# Varying a nanobody against kinase-associated lipoprotein B

The target, kinase-associated lipoprotein B from Bacillaceae: MELSQAKYKSGIYIGNVLEVRKEENRALFQVLAVLTHPNQGDLHHPKQIDVPFFHERKALAYLEKAWVPFSTVKPYEGELPDYGSSLKAAWEAACERLRSDDSDWAVKSLQLLQEVRKEYRF

The starting nanobody, numbered sequentially like the target: EVQLVESGGGVVQPGGSLRLSCAASGFTFSTKAMAWYRQAAGIERELIASITRSGLALYVDSVKGRFTISRDNSENTMYLQMNSLRAEDTGLYYCARYGRKGDGSVYWGQGTLVTVSS

Nothing here has been measured: every structure and every effect on binding is a computed prediction.

## Mutant 1

The binder's Ser105, in CDR3, has no lasting contact with the target. Does changing serine 105 to glycine outperform the starting design?

It does, by a large predicted margin, and this mutant becomes the parent for further changes. Gly105 only grazes target Glu96, Arg99 and Ser100, and hydrogen bonds from binder Tyr37 and Gly104 are lost, so the contacts do not explain the gain. Serine may favor a less suitable loop shape.

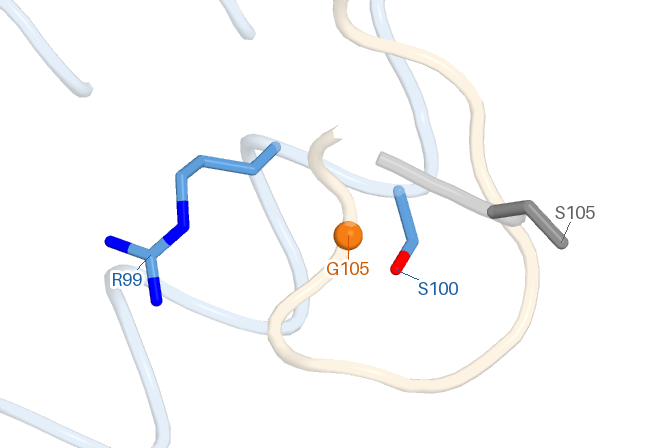
Serine 105 to glycine near target Arg99 and Ser100, with the old residue gray, the new orange and the target's blue. Each close-up shows one of several predicted models, with close polar atoms joined by dashes; the text goes by what most predictions agree on, which may be fewer bonds.

## Mutant 2

Binder Val106, also in CDR3, rests against target Arg99. Is valine 106 to alanine bad news for binding?

Yes, predicted binding falls steeply, and the parent stays. The mutant cannot be placed reliably on the target. Alanine is probably too short to reach Arg99.

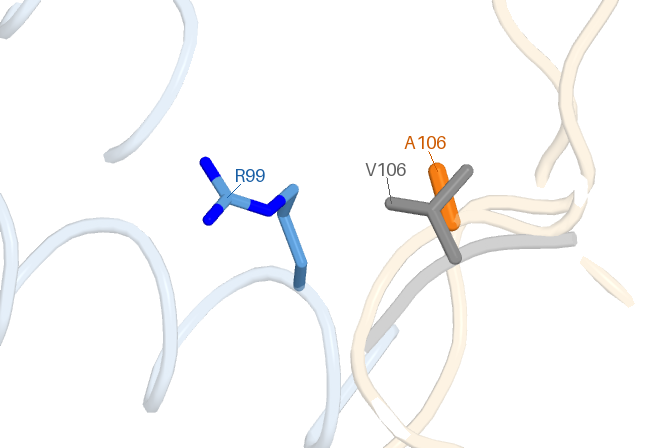
Valine 106 to alanine, overlaid on the parent's pose beside target Arg99.

## Mutant 3

Binder Tyr59 in CDR2 brushes target Gln111. In CDR3, Tyr98 lies against target Arg99, Val107 and Leu110, and the Gly104 backbone hydrogen-bonds to that arginine. Should we avoid combining tyrosine 59 to tryptophan, tyrosine 98 to aspartate and glycine 104 to lysine?

Yes, modelled binding drops sharply, with no dependable pose. Putting a charged aspartate against nonpolar side chains is a plausible cause, though any of the changes could contribute.

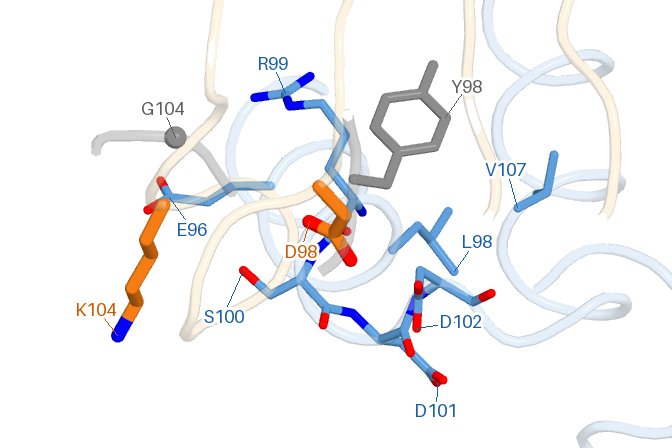
Tyrosine 98 to aspartate and glycine 104 to lysine, overlaid near target Arg99, Asp102 and Val107.

## Mutant 4

In CDR1, Phe29 makes no persistent contact and Lys32 skims target Asp102, which forms a salt bridge with Arg53 of CDR2. Are phenylalanine 29 to valine, lysine 32 to arginine and arginine 53 to lysine together likely to strengthen binding?

Yes, predicted binding improves, and this becomes the parent. Arg32 and Lys53 both form salt bridges with target Asp102, Lys53 also presses against it, and Val29 stays out of contact. Two positive groups should suit this acidic loop residue, but no single change can take the credit.

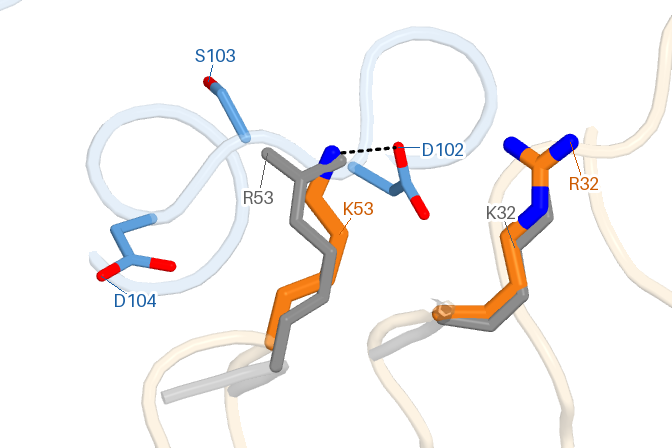
Arginine 53 to lysine and lysine 32 to arginine, with target Asp102, Ser103 and Asp104.

## Mutant 5

Binder Arg32 pairs with target Asp102, Leu58 in CDR2 covers target Val107, Lys108 and Gln111, and the backbone of Arg100 in CDR3 bonds to target Ser100. Would arginine 32 to asparagine, leucine 58 to asparagine and arginine 100 to threonine compromise the binder's hold?

Yes, severely, according to the prediction. Asn32 loses the salt bridge, Asn58 keeps only target Gln111, and Thr100 scarcely reaches the target. Losing both charge pairing and nonpolar coverage may explain the drop.

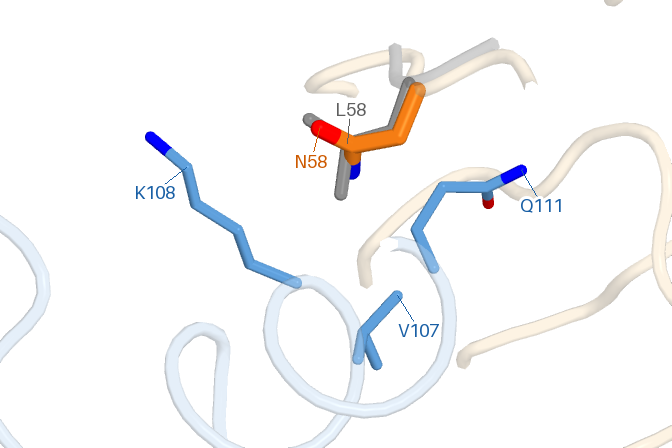
Leucine 58 to asparagine, with target Val107, Lys108 and Gln111.

## Mutant 6

The parent still has Arg32 paired with target Asp102. True or false: reverting arginine 32 to lysine weakens binding?

False; predicted binding barely shifts, and the parent keeps arginine. Lys32 only brushes Asp102, so this salt bridge seems dispensable. The gain in mutant 4 may owe more to its other two changes.

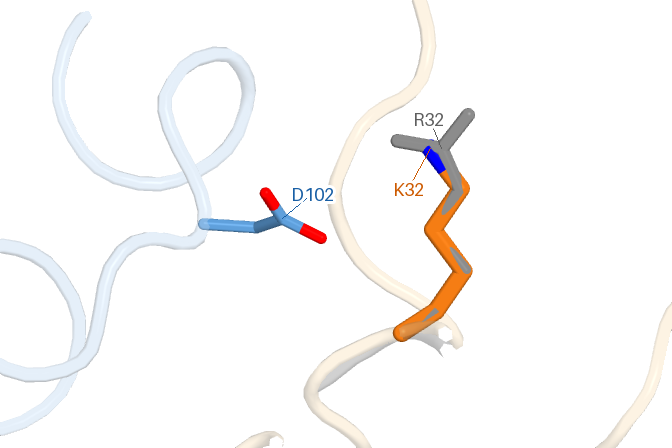
Arginine 32 to lysine beside target Asp102.

## Mutant 7

In CDR2, Thr52 sits against target Asp104 and Val107, and Tyr59 grazes target Gln111. Binder Tyr98 now touches target Arg99, Asp102, Val107 and Leu110. Does combining threonine 52 to lysine, tyrosine 59 to threonine and tyrosine 98 to tryptophan outperform the parent?

No, it is predicted to fall far short, and no reliable pose emerges. Larger side chains at 52 and 98 may crowd the surface around target Val107.

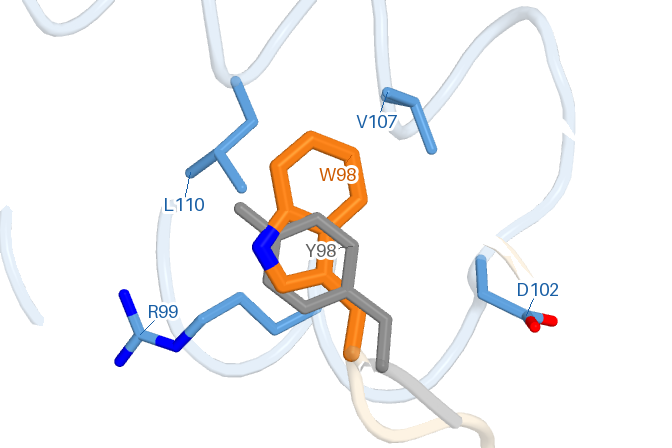
Tyrosine 98 to tryptophan, overlaid near target Arg99, Asp102, Val107 and Leu110.

## Mutant 8

Binder Tyr98 and Val106 both lean on target Arg99, which Gly105 just skims. Are tyrosine 98 to phenylalanine, glycine 105 to proline and valine 106 to alanine bad news together?

Yes, computed binding is much weaker. Phe98 keeps target Val107 and Leu110 but loses Arg99 and Asp102, while the binder's Pro105 and Ala106 make no lasting contact. Tyrosine's hydroxyl may help on the polar side of this patch, but Ala106 is already damaging alone.

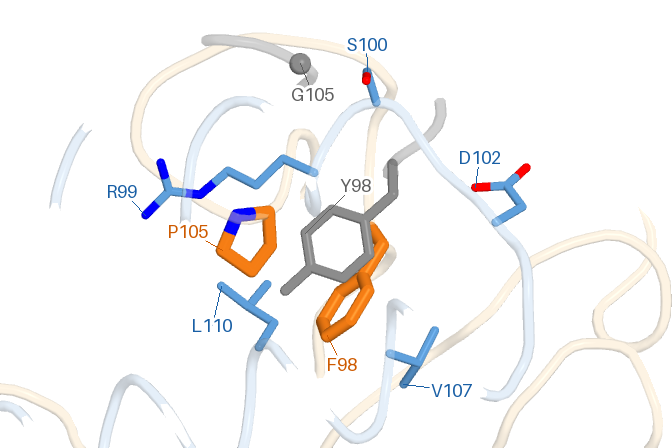
Tyrosine 98 to phenylalanine and glycine 105 to proline, with target Arg99, Asp102, Val107 and Leu110.

## Mutant 9

Binder Thr52 and Leu58 share target Val107, and binder Lys53 pairs with target Asp102. Should the combination of threonine 52 to lysine, lysine 53 to threonine and leucine 58 to tryptophan be avoided?

Yes, expected binding falls heavily and the pose is uncertain. Threonine cannot form the salt bridge, and the two bulkier residues may keep CDR2 from settling against the target helix.

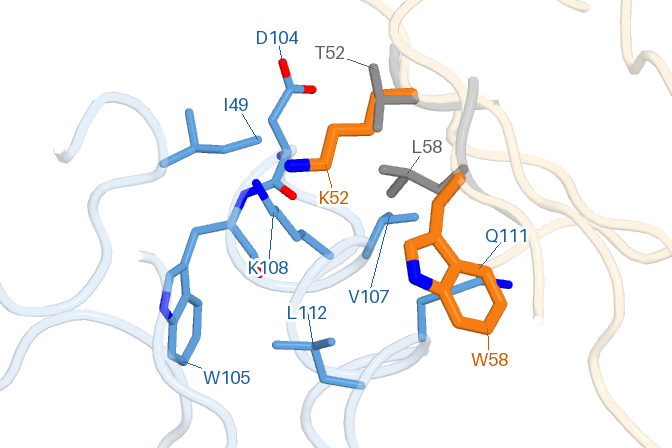
Leucine 58 to tryptophan and threonine 52 to lysine, overlaid near target Asp104, Val107, Lys108 and Gln111.

## Mutant 10

Binder Gly105 lightly touches target Glu96, Arg99 and Ser100. Is glycine 105 to histidine likely to strengthen binding?

No, the prediction is neutral, and glycine stays. His105 finds no steady partner, while nearby backbone hydrogen bonds rearrange. Since a large residue is tolerated, mutant 1 probably benefits more from losing serine than from glycine's small size.

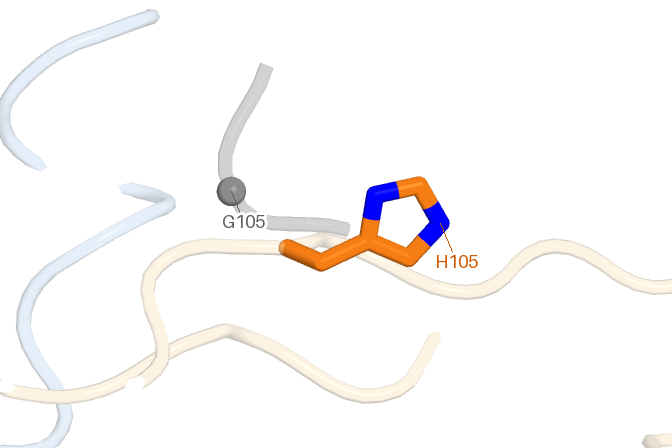
Glycine 105 to histidine, with no target residue near enough to draw.

## Mutant 11

The backbones of binder Ala33 in CDR1 and Gly99 in CDR3 bond to target Asp102 and Arg99, respectively, and binder Leu58 lies on the helix around target Val107. Would alanine 33 to methionine, leucine 58 to glutamine and glycine 99 to serine loosen the hold?

Yes, the modelled hold is far weaker, without a trustworthy pose. Added bulk where the backbone approaches the target could be responsible, as could a polar residue at 58.

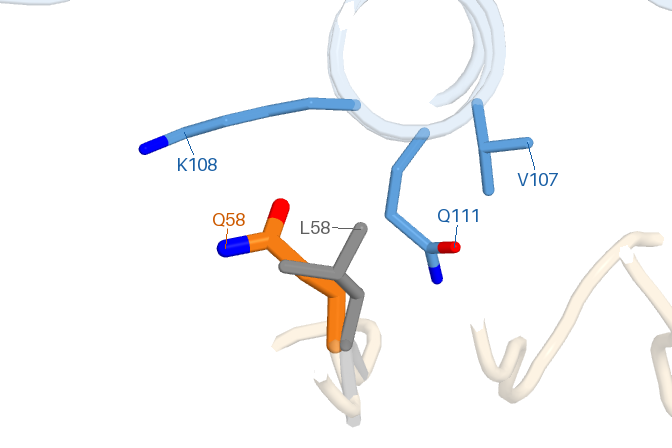
Leucine 58 to glutamine, overlaid near target Val107, Lys108 and Gln111.

## Mutant 12

Binder Leu58 and Tyr98 both contact target Val107, and the binder's Arg100 backbone bonds to target Ser100. True or false: leucine 58 to aspartate, tyrosine 98 to arginine and arginine 100 to lysine make a weaker binder?

True, it is predicted to be far weaker and cannot be positioned with confidence. Two nonpolar contacts give way to charged groups, which are probably costly to bury.

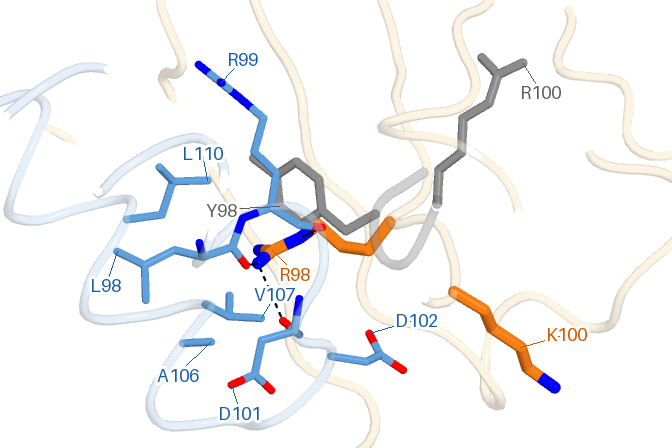
Tyrosine 98 to arginine and arginine 100 to lysine, with target Arg99, Asp102, Val107 and Leu110.

## Mutant 13

Ala57 in CDR2 has no stable contact, while binder Gly105 grazes target Arg99 and Val106 rests on it. Do alanine 57 to threonine, glycine 105 to proline and valine 106 to alanine improve on the parent?

No, computed binding is much worse, with no settled pose. Ala106 could suffice to explain this, and proline may also constrain the loop.

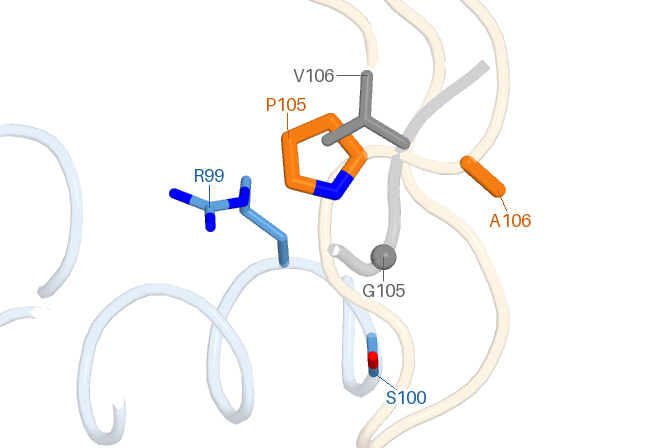
Glycine 105 to proline and valine 106 to alanine, overlaid near target Arg99 and Ser100.

## Mutant 14

Binder Lys53 pairs with target Asp102, while the binder's Tyr98 ring and Gly99 backbone both engage target Arg99. Are lysine 53 to asparagine, tyrosine 98 to valine and glycine 99 to arginine bad news?

Yes, the predicted loss is large. The binder shifts, and Asn53 and Val98 hardly touch the target. The binder's new Arg99 forms a salt bridge with target Glu96 but lies against the like-charged target Arg99. Even another new bridge, from binder Glu46 to target Lys118, apparently cannot compensate.

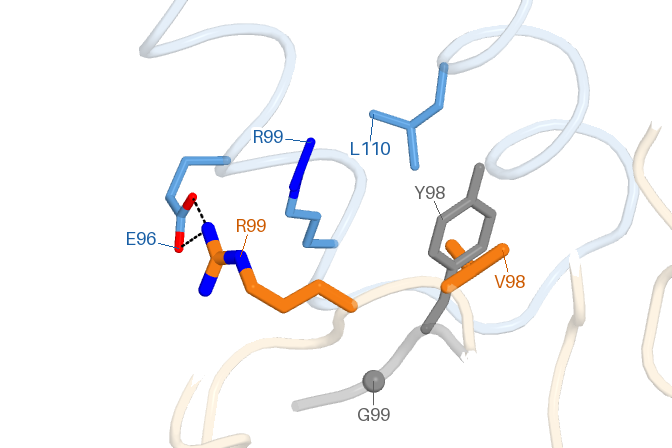
Tyrosine 98 to valine and glycine 99 to arginine, with target Glu96, Arg99 and Leu110.

## Mutant 15

Binder Ala33 hydrogen-bonds through its backbone to target Asp102. Should alanine 33 to arginine be avoided?

Yes, modelled binding plunges, leaving no credible pose. Although a positive charge might seem to suit Asp102, there is probably too little room for so long a side chain.

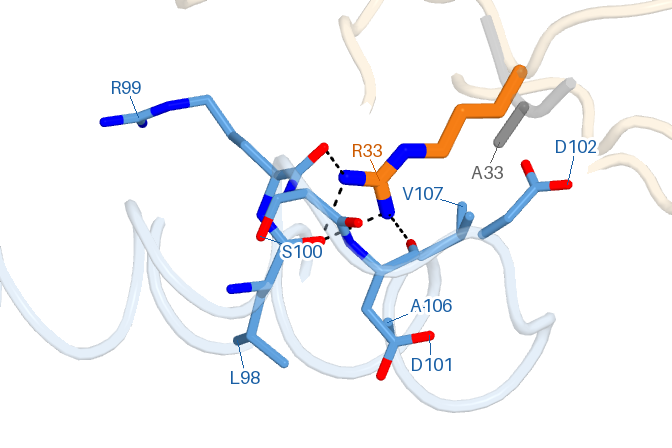
Alanine 33 to arginine, with target Arg99, Asp101, Asp102 and Val107.

## Mutant 16

Binder Tyr98 spans target Arg99, Asp102, Val107 and Leu110. Is tyrosine 98 to glutamine likely to strengthen binding?

No, it is expected to weaken it greatly. Gln98 retains the two charged partners but loses target Val107 and Leu110, and several backbone hydrogen bonds change. This isolated change suggests that the ring's coverage of the nonpolar patch matters.

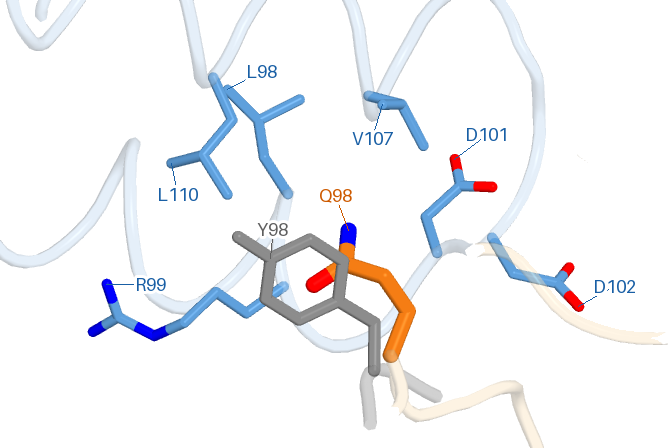
Tyrosine 98 to glutamine, with target Arg99, Asp102, Val107 and Leu110.

## Mutant 17

Binder Val106 leans on target Arg99. Would valine 106 to asparagine compromise the hold?

That is unlikely; the predicted hold stays about the same, and valine is kept. Asn106 still rests on Arg99 and adds a hydrogen bond to it. Given the result with alanine, reach seems to matter more here than hydrophobicity.

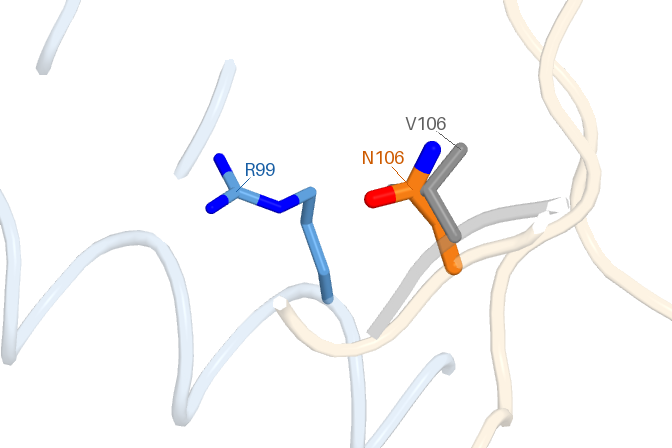
Valine 106 to asparagine beside target Arg99.

## Mutant 18

Binder Ala33 meets target Asp102 through a backbone hydrogen bond. True or false: alanine 33 to asparagine makes a weaker binder?

False; computed binding hardly moves, and the parent stands. Asn33 bonds to the backbone of target Asp102 and touches Val107, but binder Ile48 and Ser50 lose hydrogen bonds to target Gln111. Gains and losses may cancel.

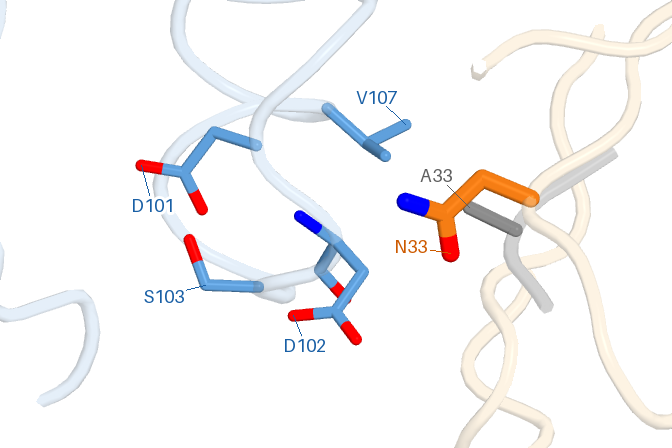
Alanine 33 to asparagine, with target Asp101, Asp102, Ser103 and Val107.

## What the target wants from a binder

The best design overall is mutant 4, which carries serine 105 to glycine, phenylalanine 29 to valine, lysine 32 to arginine and arginine 53 to lysine. It is predicted to bind far better than the start, with moderate confidence in its interface.

Its sequence: EVQLVESGGGVVQPGGSLRLSCAASGFTVSTRAMAWYRQAAGIERELIASITKSGLALYVDSVKGRFTISRDNSENTMYLQMNSLRAEDTGLYYCARYGRKGDGGVYWGQGTLVTVSS

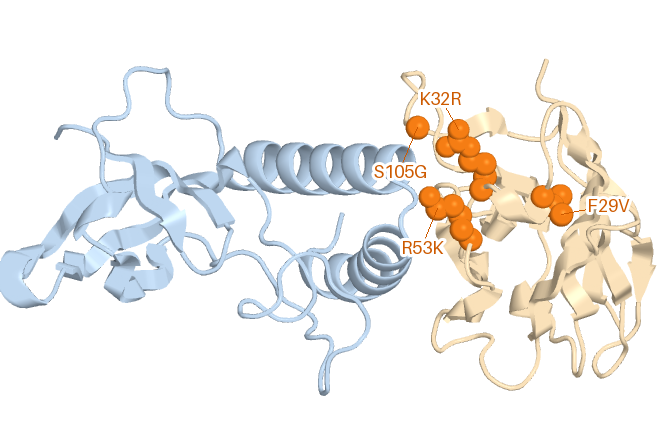
The final complex, with the target pale blue, the binder pale orange and side chains that differ from the start as orange spheres.

The predictions favor a binder that covers the helical patch at target Val107 and Leu110 while engaging target Arg99 and Asp102. The clearest preferences are in CDR3: tyrosine at 98 to span these residues, and a side chain at 106 that reaches the arginine, such as valine or asparagine. At binder position 105, glycine or histidine is preferred to serine, and at 33, alanine or asparagine fits.

Combined changes suggest, less firmly, keeping the binder's compact Thr52, positive Lys53, nonpolar Leu58 and minimal Gly99. Either arginine or lysine serves at 32. Framework contacts, including Leu47 against target Leu110, Gln111 and Gln114, extend the modelled interface but are not varied.

The predictions disfavor arginine at binder position 33, glutamine at 98 and alanine at 106. More broadly, they favor preserving close packing, since an extra salt bridge or hydrogen bond does not by itself ensure a gain.